The target was acylphosphatase from Lactobacillus johnsonii.

Target sequence: MKTVTMRVTGLVQGVGFRWTTQMIAQELGITGTVKNNPDGSVSIVAQGDELPLEHFIKKIKASPSVAAHVDHVDLKIIPNTEKFTRFSVVY

Starting minibinder sequence: SKADRDTDQAVKDYAKLAEFLQDEVKKNGKLSKKIKKDGIKKIKKIQRKVKTLLKIYKADPNADPRYVLIANDLKDAAKALLKNTKAD

Modelled complex:
Amino acid sequence: MKTVTMRVTGLVQGVGFRWTTQMIAQELGITGTVKNNPDGSVSIVAQGDELPLEHFIKKIKASPSVAAHVDHVDLKIIPNTEKFTRFSVVY
Amino acid sequence: SKADRDTDQAVKDYAKLAEFLQDEVKKNGKLSKKIKKDGIKKIKKIQRKVKTLLKIYKADPNADPRYVLIANDLKDAAKALLKNTKAD
């Protein structure tokens, strides 16, 4: 099990990006959170097994939605200090 | 509330459709005529649901502000999805 953070820039707010991200995470068994940032970017915390997590990261980088456009993803691996039991949209 | 459950369902419907359309574009380079036409119909159904939900929330002084924000976000998201689906 690994935990990553992702800061996503692009056309990612106002286009349902958080909801499509949540659905993909649920399909892959990924837990964590997604929230809009004040600067227009989106922050993701994703926790899961290595192979599903790699698949999740690839789906986000390629854009999870035809309505959105992902320009850049700043990815960091972080310690497993918190265990997430679901994938939640934070408002 | 029933409106809140309907809003949650509309969000799920939106997310499923948006991912499906993206997967089709990724697989085939574009949307086929049939998939594009069916997609537009589904987006317009979501827009009608959202319009009704927003009317319900506007008339309800006890509406949960979080769900009012979700419904307004869904209105904007459905508009963007429709634009991008038509342009493909």

Every structure and binding outcome here was predicted by computer, and none was measured.

The first design made the swap L21Y in the binder's helix 1, where leucine rested against target V66. Predicted binding was essentially unchanged, so the starting design remained the current lead. Tyrosine met the same valine, while binder N84 exchanged its contacts with target A67 for packing on V66. The ring apparently offered no advantage over leucine.

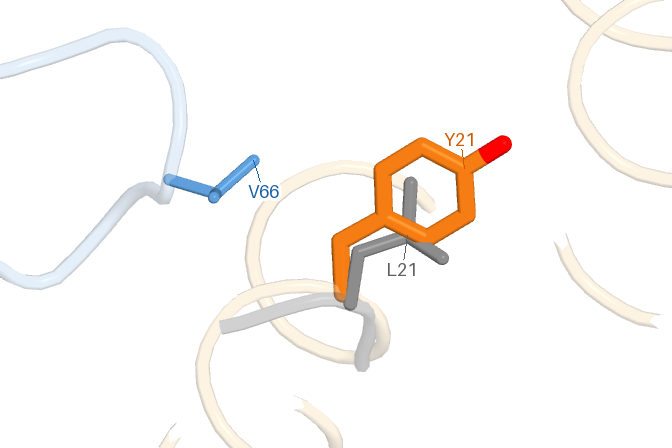
L21Y beside target V66, with the old side chain in gray, the new one in orange and the target's residues in blue. Only one of the repeated predictions is pictured each time, with dashes for its possible hydrogen bonds; a bond that most other predictions lack is treated as absent in the text.

R66K replaced an arginine in binder helix 3 that lay against target Y91. This design ranked far better and became the current lead. Lysine kept both the positive charge and the packing on Y91. Its smaller end group may have been easier to accommodate, but the contacts did not explain so large a gain.

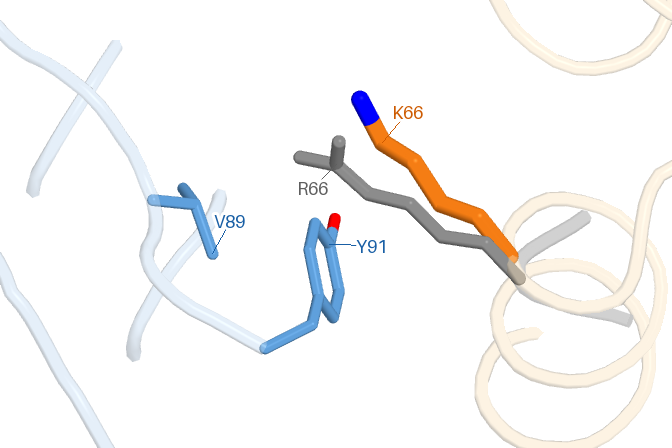
R66K with target V89 and Y91.

The next design combined K49T and D76T. Binder K49, in helix 2, had no consistent contact with the target, and D76, in helix 3, only grazed target G14. The predicted effect was positive, and both swaps were carried forward. T49 still had no regular partner, whereas T76 settled against G14. Glycine leaves its backbone exposed, and a neutral threonine may cover such a surface more readily than a charged aspartate. Neither swap was tried alone, however, so the credit belonged to the pair.

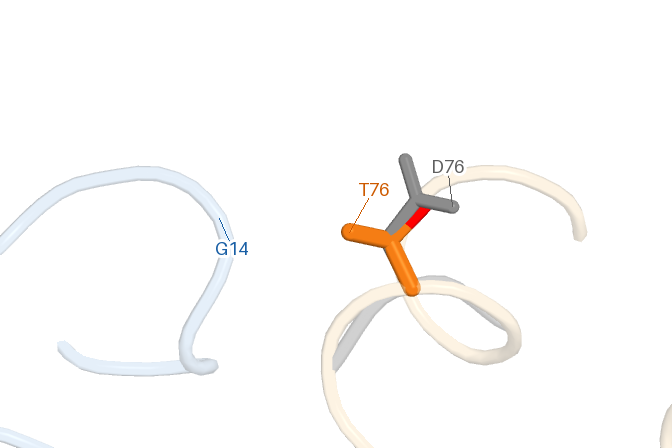
D76T next to target G14.

L74K put lysine in place of a helix 3 leucine that leaned on target W19. Predicted binding was greatly reduced, and the leucine stayed. The variant could not be placed reliably on the target, leaving its contacts unknown. A likely cause was the loss of a hydrophobic partner for the tryptophan, compounded by the cost of burying a charge.

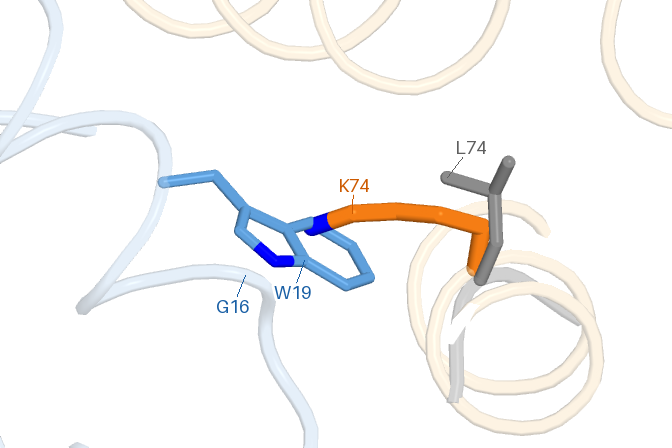
L74K superimposed on the current lead's pose, with target G16 and W19.

Further along helix 3, N84A removed an asparagine that hydrogen-bonded to the backbone of target V66 and A67 and packed against A67. The design ranked better and took over as the current lead. Alanine made only glancing contact with those two residues. An amide must shed water to form interface hydrogen bonds, so the asparagine's bonds may not have repaid their cost.

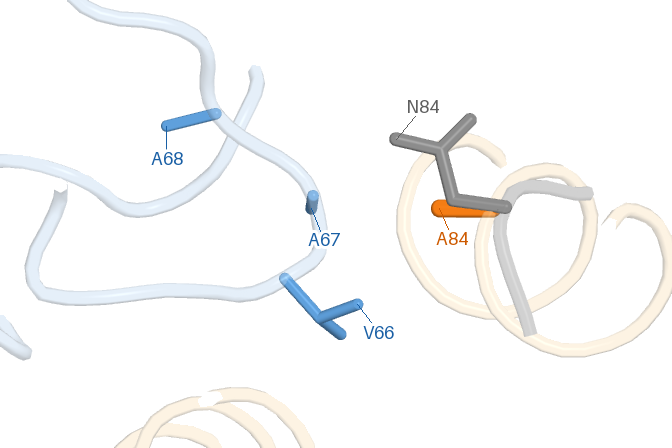
N84A near target V66, A67 and A68.

A80L enlarged a helix 3 alanine that brushed target G14, V15 and A67. The predicted effect was strongly negative, and the swap was dropped. Leucine touched the same residues just as lightly, while binder L69 came away from target Y91 and binder T76 from target G14. The extra bulk probably disturbed the seating of the helix.

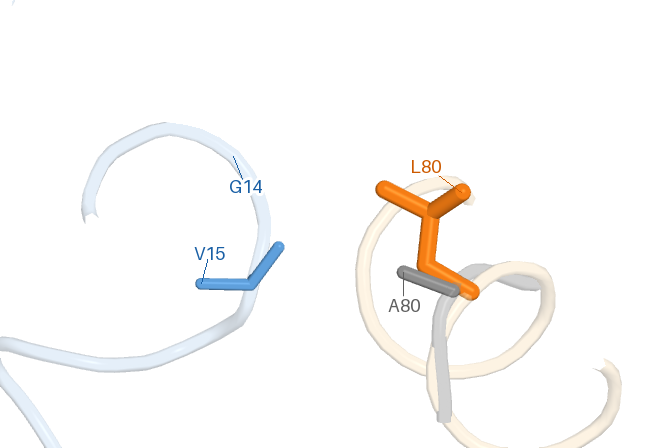
A80L alongside target G14 and V15.

K26Q and L74F were tried together. Binder K26, in helix 1, lay against target A62, and binder L74 against target W19. The pair ranked worse than the current lead and was set aside. Q26 hydrogen-bonded to the backbone of A62, and F74 stayed on W19. Binder A77 also reached W19, but binder Y14 lost its packing on target V15, as did binder L69 on target Y91. The rigid phenyl ring may have shifted its neighbors, although either swap could have been responsible.

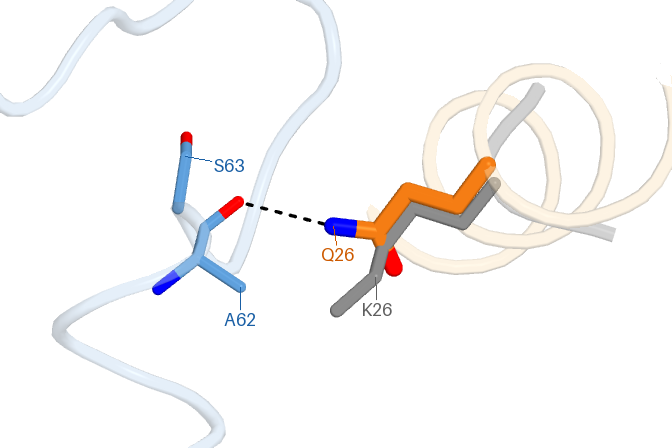
K26Q with target A62 and S63.

Another design paired V11L with Q22N, both in helix 1. Binder V11 contacted target W19, while binder Q22 hydrogen-bonded to the backbone of target A62 and S63 and lay along P64, S65 and V66. Predicted binding was reduced, so neither swap was kept. L11 still met W19, and N22 retained the packing but bonded to the backbone of S63 and V66. Binder A77 gained contact with W19. However, binder A18 lost its backbone hydrogen bond to target V66, and binder Y14 and E19 stopped packing against target V15 and I24, respectively. A larger residue at one site or a shorter one at the other could have nudged the helix out of position.

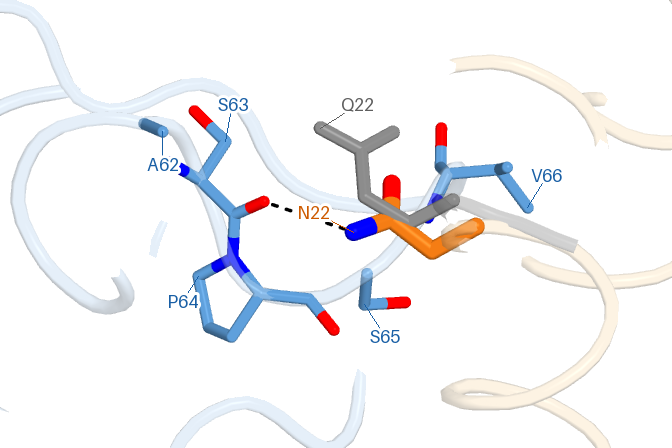
Q22N beside the target stretch from A62 to V66.

A77F introduced a ring where a helix 3 alanine sat against target V15. It ranked far worse, and alanine was retained. Phenylalanine reached target G14, V15, G16 and W19, and binder I70 picked up W19 as well. Over on binder helix 1, Y14 lost its packing on target V15, A15 its packing on target W19, and Q22 its hydrogen bond to target S63. The ring seemed to act as a wedge, making contacts of its own at the expense of the other helix.

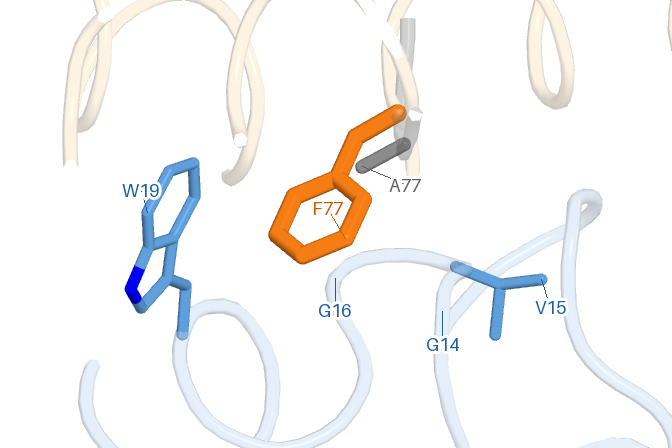
A77F among target G14, V15, G16 and W19.

Binder D73, in helix 3, formed a salt bridge with target R18 and rested on target W19. Lengthening it with D73E had no appreciable predicted effect, and the current lead stood. Glutamate preserved both interactions, which suggested that the flexible arginine could pair with an acid of either length.

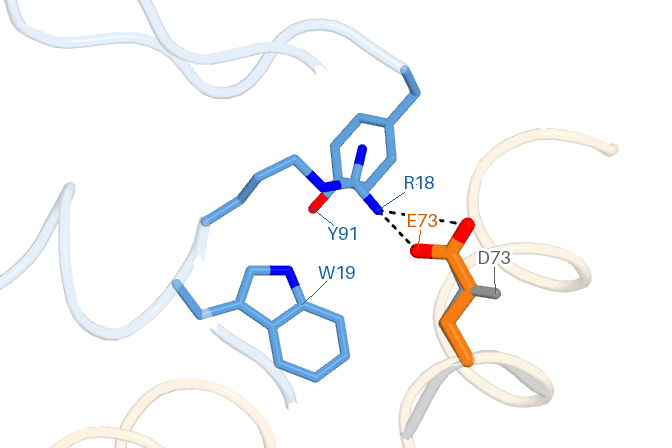
D73E with target R18, W19 and Y91.

E19I replaced a helix 1 glutamate that packed against target M23 and I24 and formed a salt bridge with target K59. Predicted binding was improved, making this design the current lead. Isoleucine gave up the salt bridge, kept M23 and I24, and added target T20. This face of the target helix is largely nonpolar, so covering it with a branched hydrocarbon was probably worth more than the charge pair.

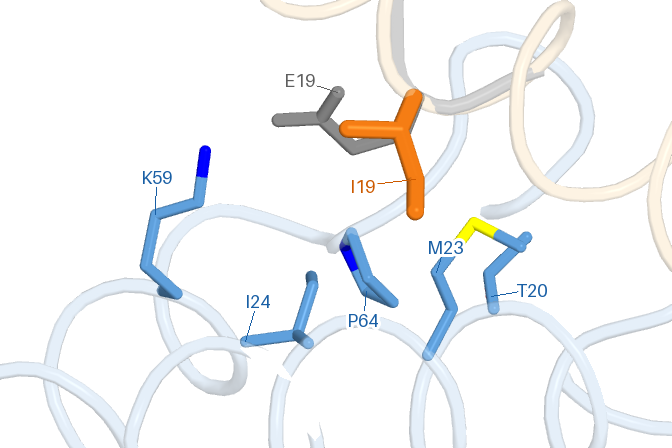
E19I with target T20, M23, I24, K59 and P64.

V11A and A18V then shrank one helix 1 residue and enlarged another. Binder V11 touched target W19, and binder A18 shared a backbone-to-backbone hydrogen bond with target V66. Together the swaps had a large negative predicted effect, and both were discarded. A11 still contacted W19, while V18 packed against target S65 without the backbone bond. Binder Q22 moved a hydrogen bond from target A62 to V66. Binder V25 and A84 gained packing on target V66 and A67, respectively, while binder A15 and A80 lost it on target T20 and V15. Valine may have held the two backbones apart, but thinner coverage of W19 could also have contributed.

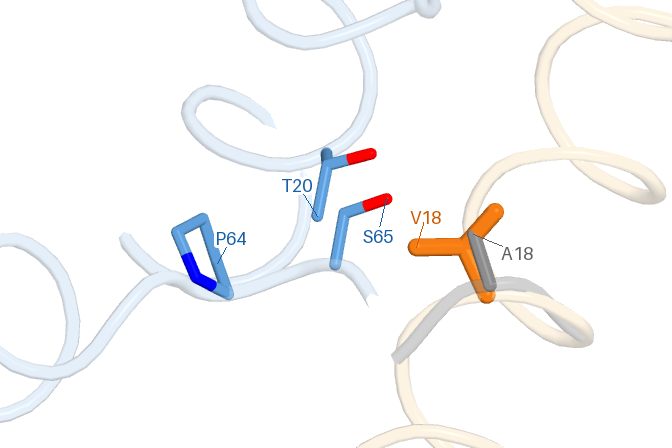
A18V near target T20, P64 and S65.

A84P returned to the end of helix 3, where alanine skimmed target V66 and A67. The design ranked about level with the current lead and was not adopted. Proline packed against V66. Like alanine, it is compact and has no polar side-chain group, and its tendency to disrupt a helix may have mattered little so near the end.

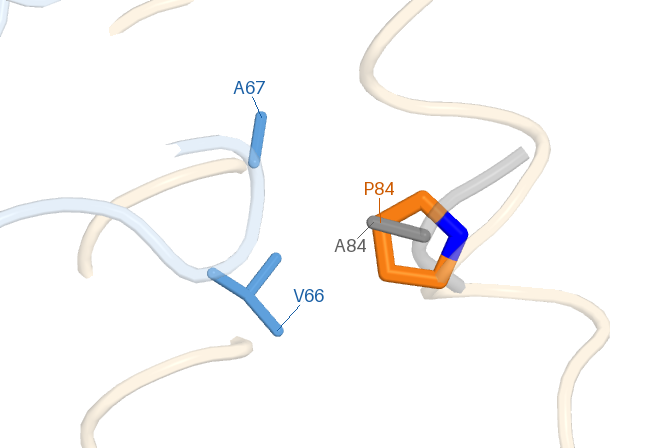
A84P beside target V66 and A67.

With L74W, tryptophan replaced the binder leucine that contacted target W19. Predicted binding was reduced, and leucine again stayed. W74 also packed against W19, and binder A84 gained contact with target A67, so no lost interaction accounted for the result. Taken with the lysine and phenylalanine designs, it suggested that this site suited a medium-sized aliphatic residue better than a charge or a ring.

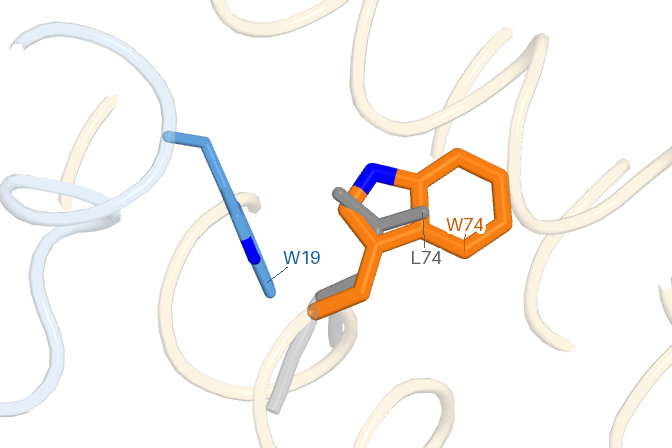
L74W next to target W19.

K12I changed a helix 1 lysine that only just reached target M23. The ranking hardly moved, and the swap was left out. Isoleucine made equally faint contact with M23, so the position was probably too peripheral for a short hydrophobic side chain to bury much surface.

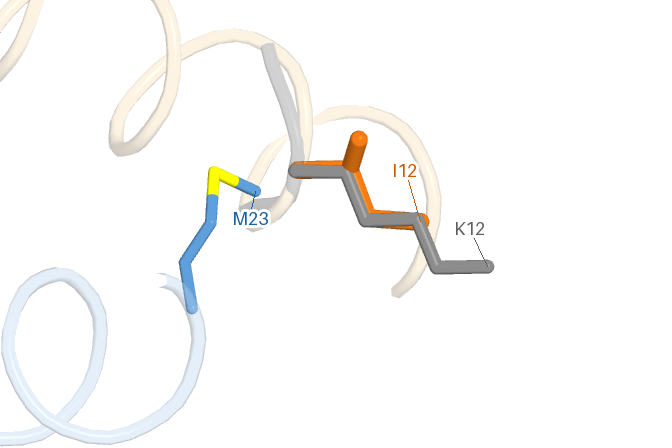
K12I with target M23.

In helix 3, L69V shortened a leucine that lay on target Y91. The predicted effect was neutral, leaving the current lead in place. Valine had no lasting contact with the target, which implied that the leucine's contact had contributed little. Its loss in earlier designs was therefore more likely a sign of shifted packing than the cause of their lower ranking.

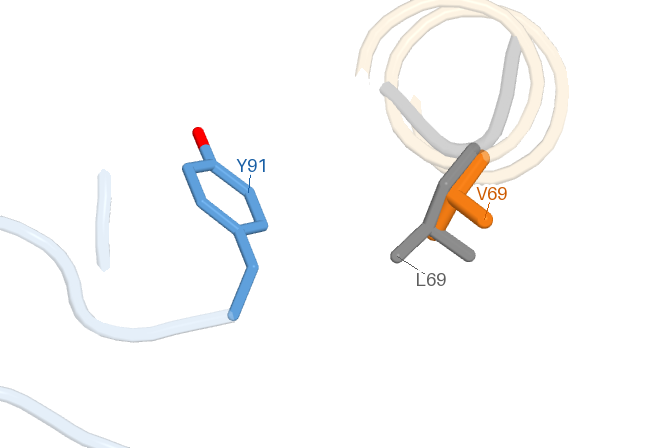
L69V and target Y91.

K12R kept the positive charge of the binder lysine at the fringe of target M23. Predicted binding was about the same, and lysine was retained. Arginine packed against M23, while binder K26 lost a hydrogen bond that it made to the backbone of target A62 in the current lead. The two changes may have cancelled, or both may have been minor.

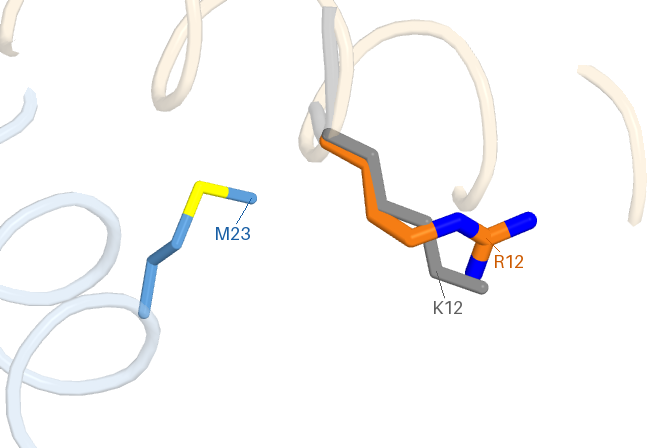
K12R beside target M23.

D88N neutralized the side chain of the binder's terminal loop residue, which had no regular contact with the target. This design ranked neither better nor worse and was not carried forward. Asparagine grazed target V66, and binder A84 packed against target A67. The chain end was probably too loosely engaged for its side-chain charge to matter.

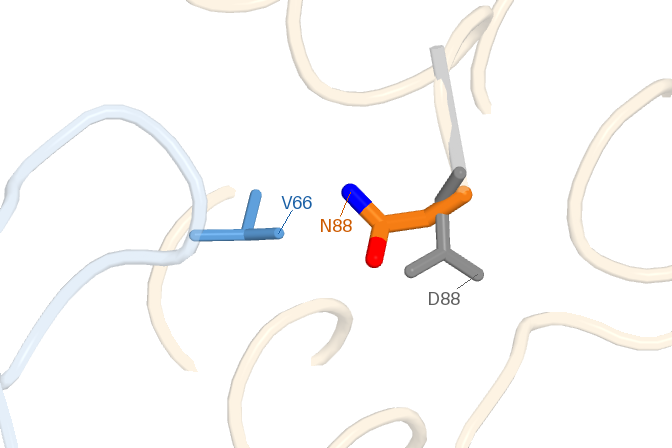
D88N near target V66.

Q22N was also combined with V25L in helix 1. Binder Q22 bonded to the backbone of target A62 and S63 and packed along P64, S65 and V66, while binder V25 lightly touched V66. Predicted binding was effectively unchanged, and the current lead was kept. N22 held its packing and again bonded to S63 and V66, and L25 still only brushed V66. That target valine gained contact with binder A84 but lost both its backbone bond to binder A18 and its packing with binder L21. Asparagine was thus tolerated in this setting. This hinted that V11L had been the burden in the earlier pair, although V25L or the intervening E19I could have compensated here.

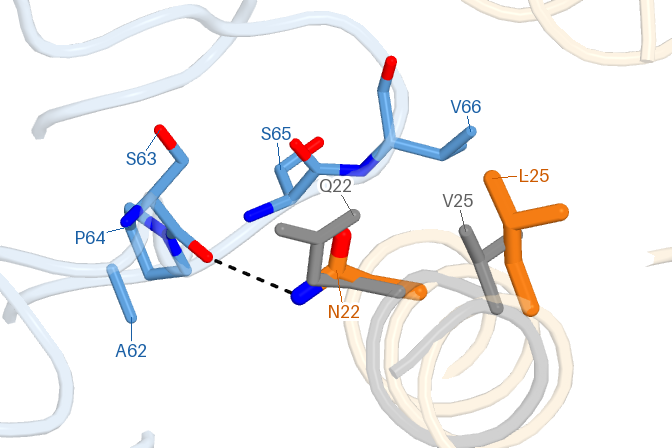
Q22N and V25L with target A62, S63, P64, S65 and V66.

The best design overall carried E19I, K49T, R66K, D76T and N84A. It ranked far better than the start, and its interface was predicted with confidence.

Final sequence: SKADRDTDQAVKDYAKLAIFLQDEVKKNGKLSKKIKKDGIKKIKKIQRTVKTLLKIYKADPNADPKYVLIANDLKTAAKALLKATKAD

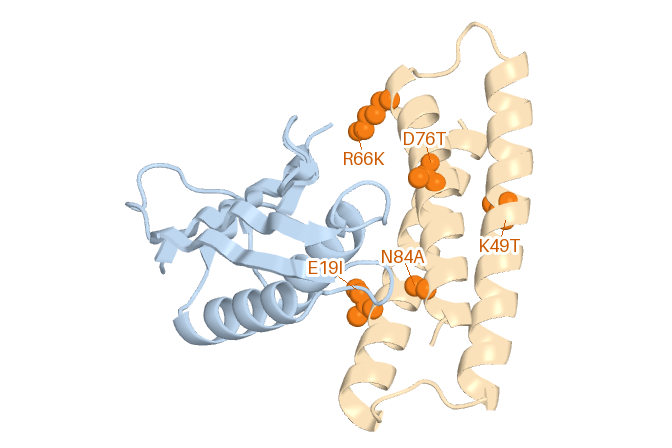
The final complex, with the target in pale blue, the binder in pale orange and the side chains that differ from the start as orange spheres.

For this target, the predictions favored a closely seated, mostly nonpolar face built from binder helices 1 and 3. Binder V11, Y14, A15, D73 and L74 surrounded target W19, with leucine the best residue tried at 74. Either acid at binder position 73 could pair with target R18. Position 19 favored isoleucine over glutamate against target T20, M23 and I24, while binder D23 supplied a salt bridge to target K59. Beside target Y91, lysine at binder position 66 was strongly preferred to arginine, for reasons that remained unclear.

Along the target's loops, the favored design hydrogen-bonded to exposed backbone through binder Y14, A18, Q22 and K26, and set binder L21 and L81 against target V66 and A67. It kept side chains small nearby, with alanine at binder positions 77 and 80, alanine or equally proline at 84, and, on the evidence of paired swaps only, alanine at 18 and threonine at 76. The swaps tried at binder positions 12, 21, 69 and 88 made little difference. The predictions argued against bulk at 77 or 80 and against lysine or a large ring at 74, even when the swap brought additional contacts.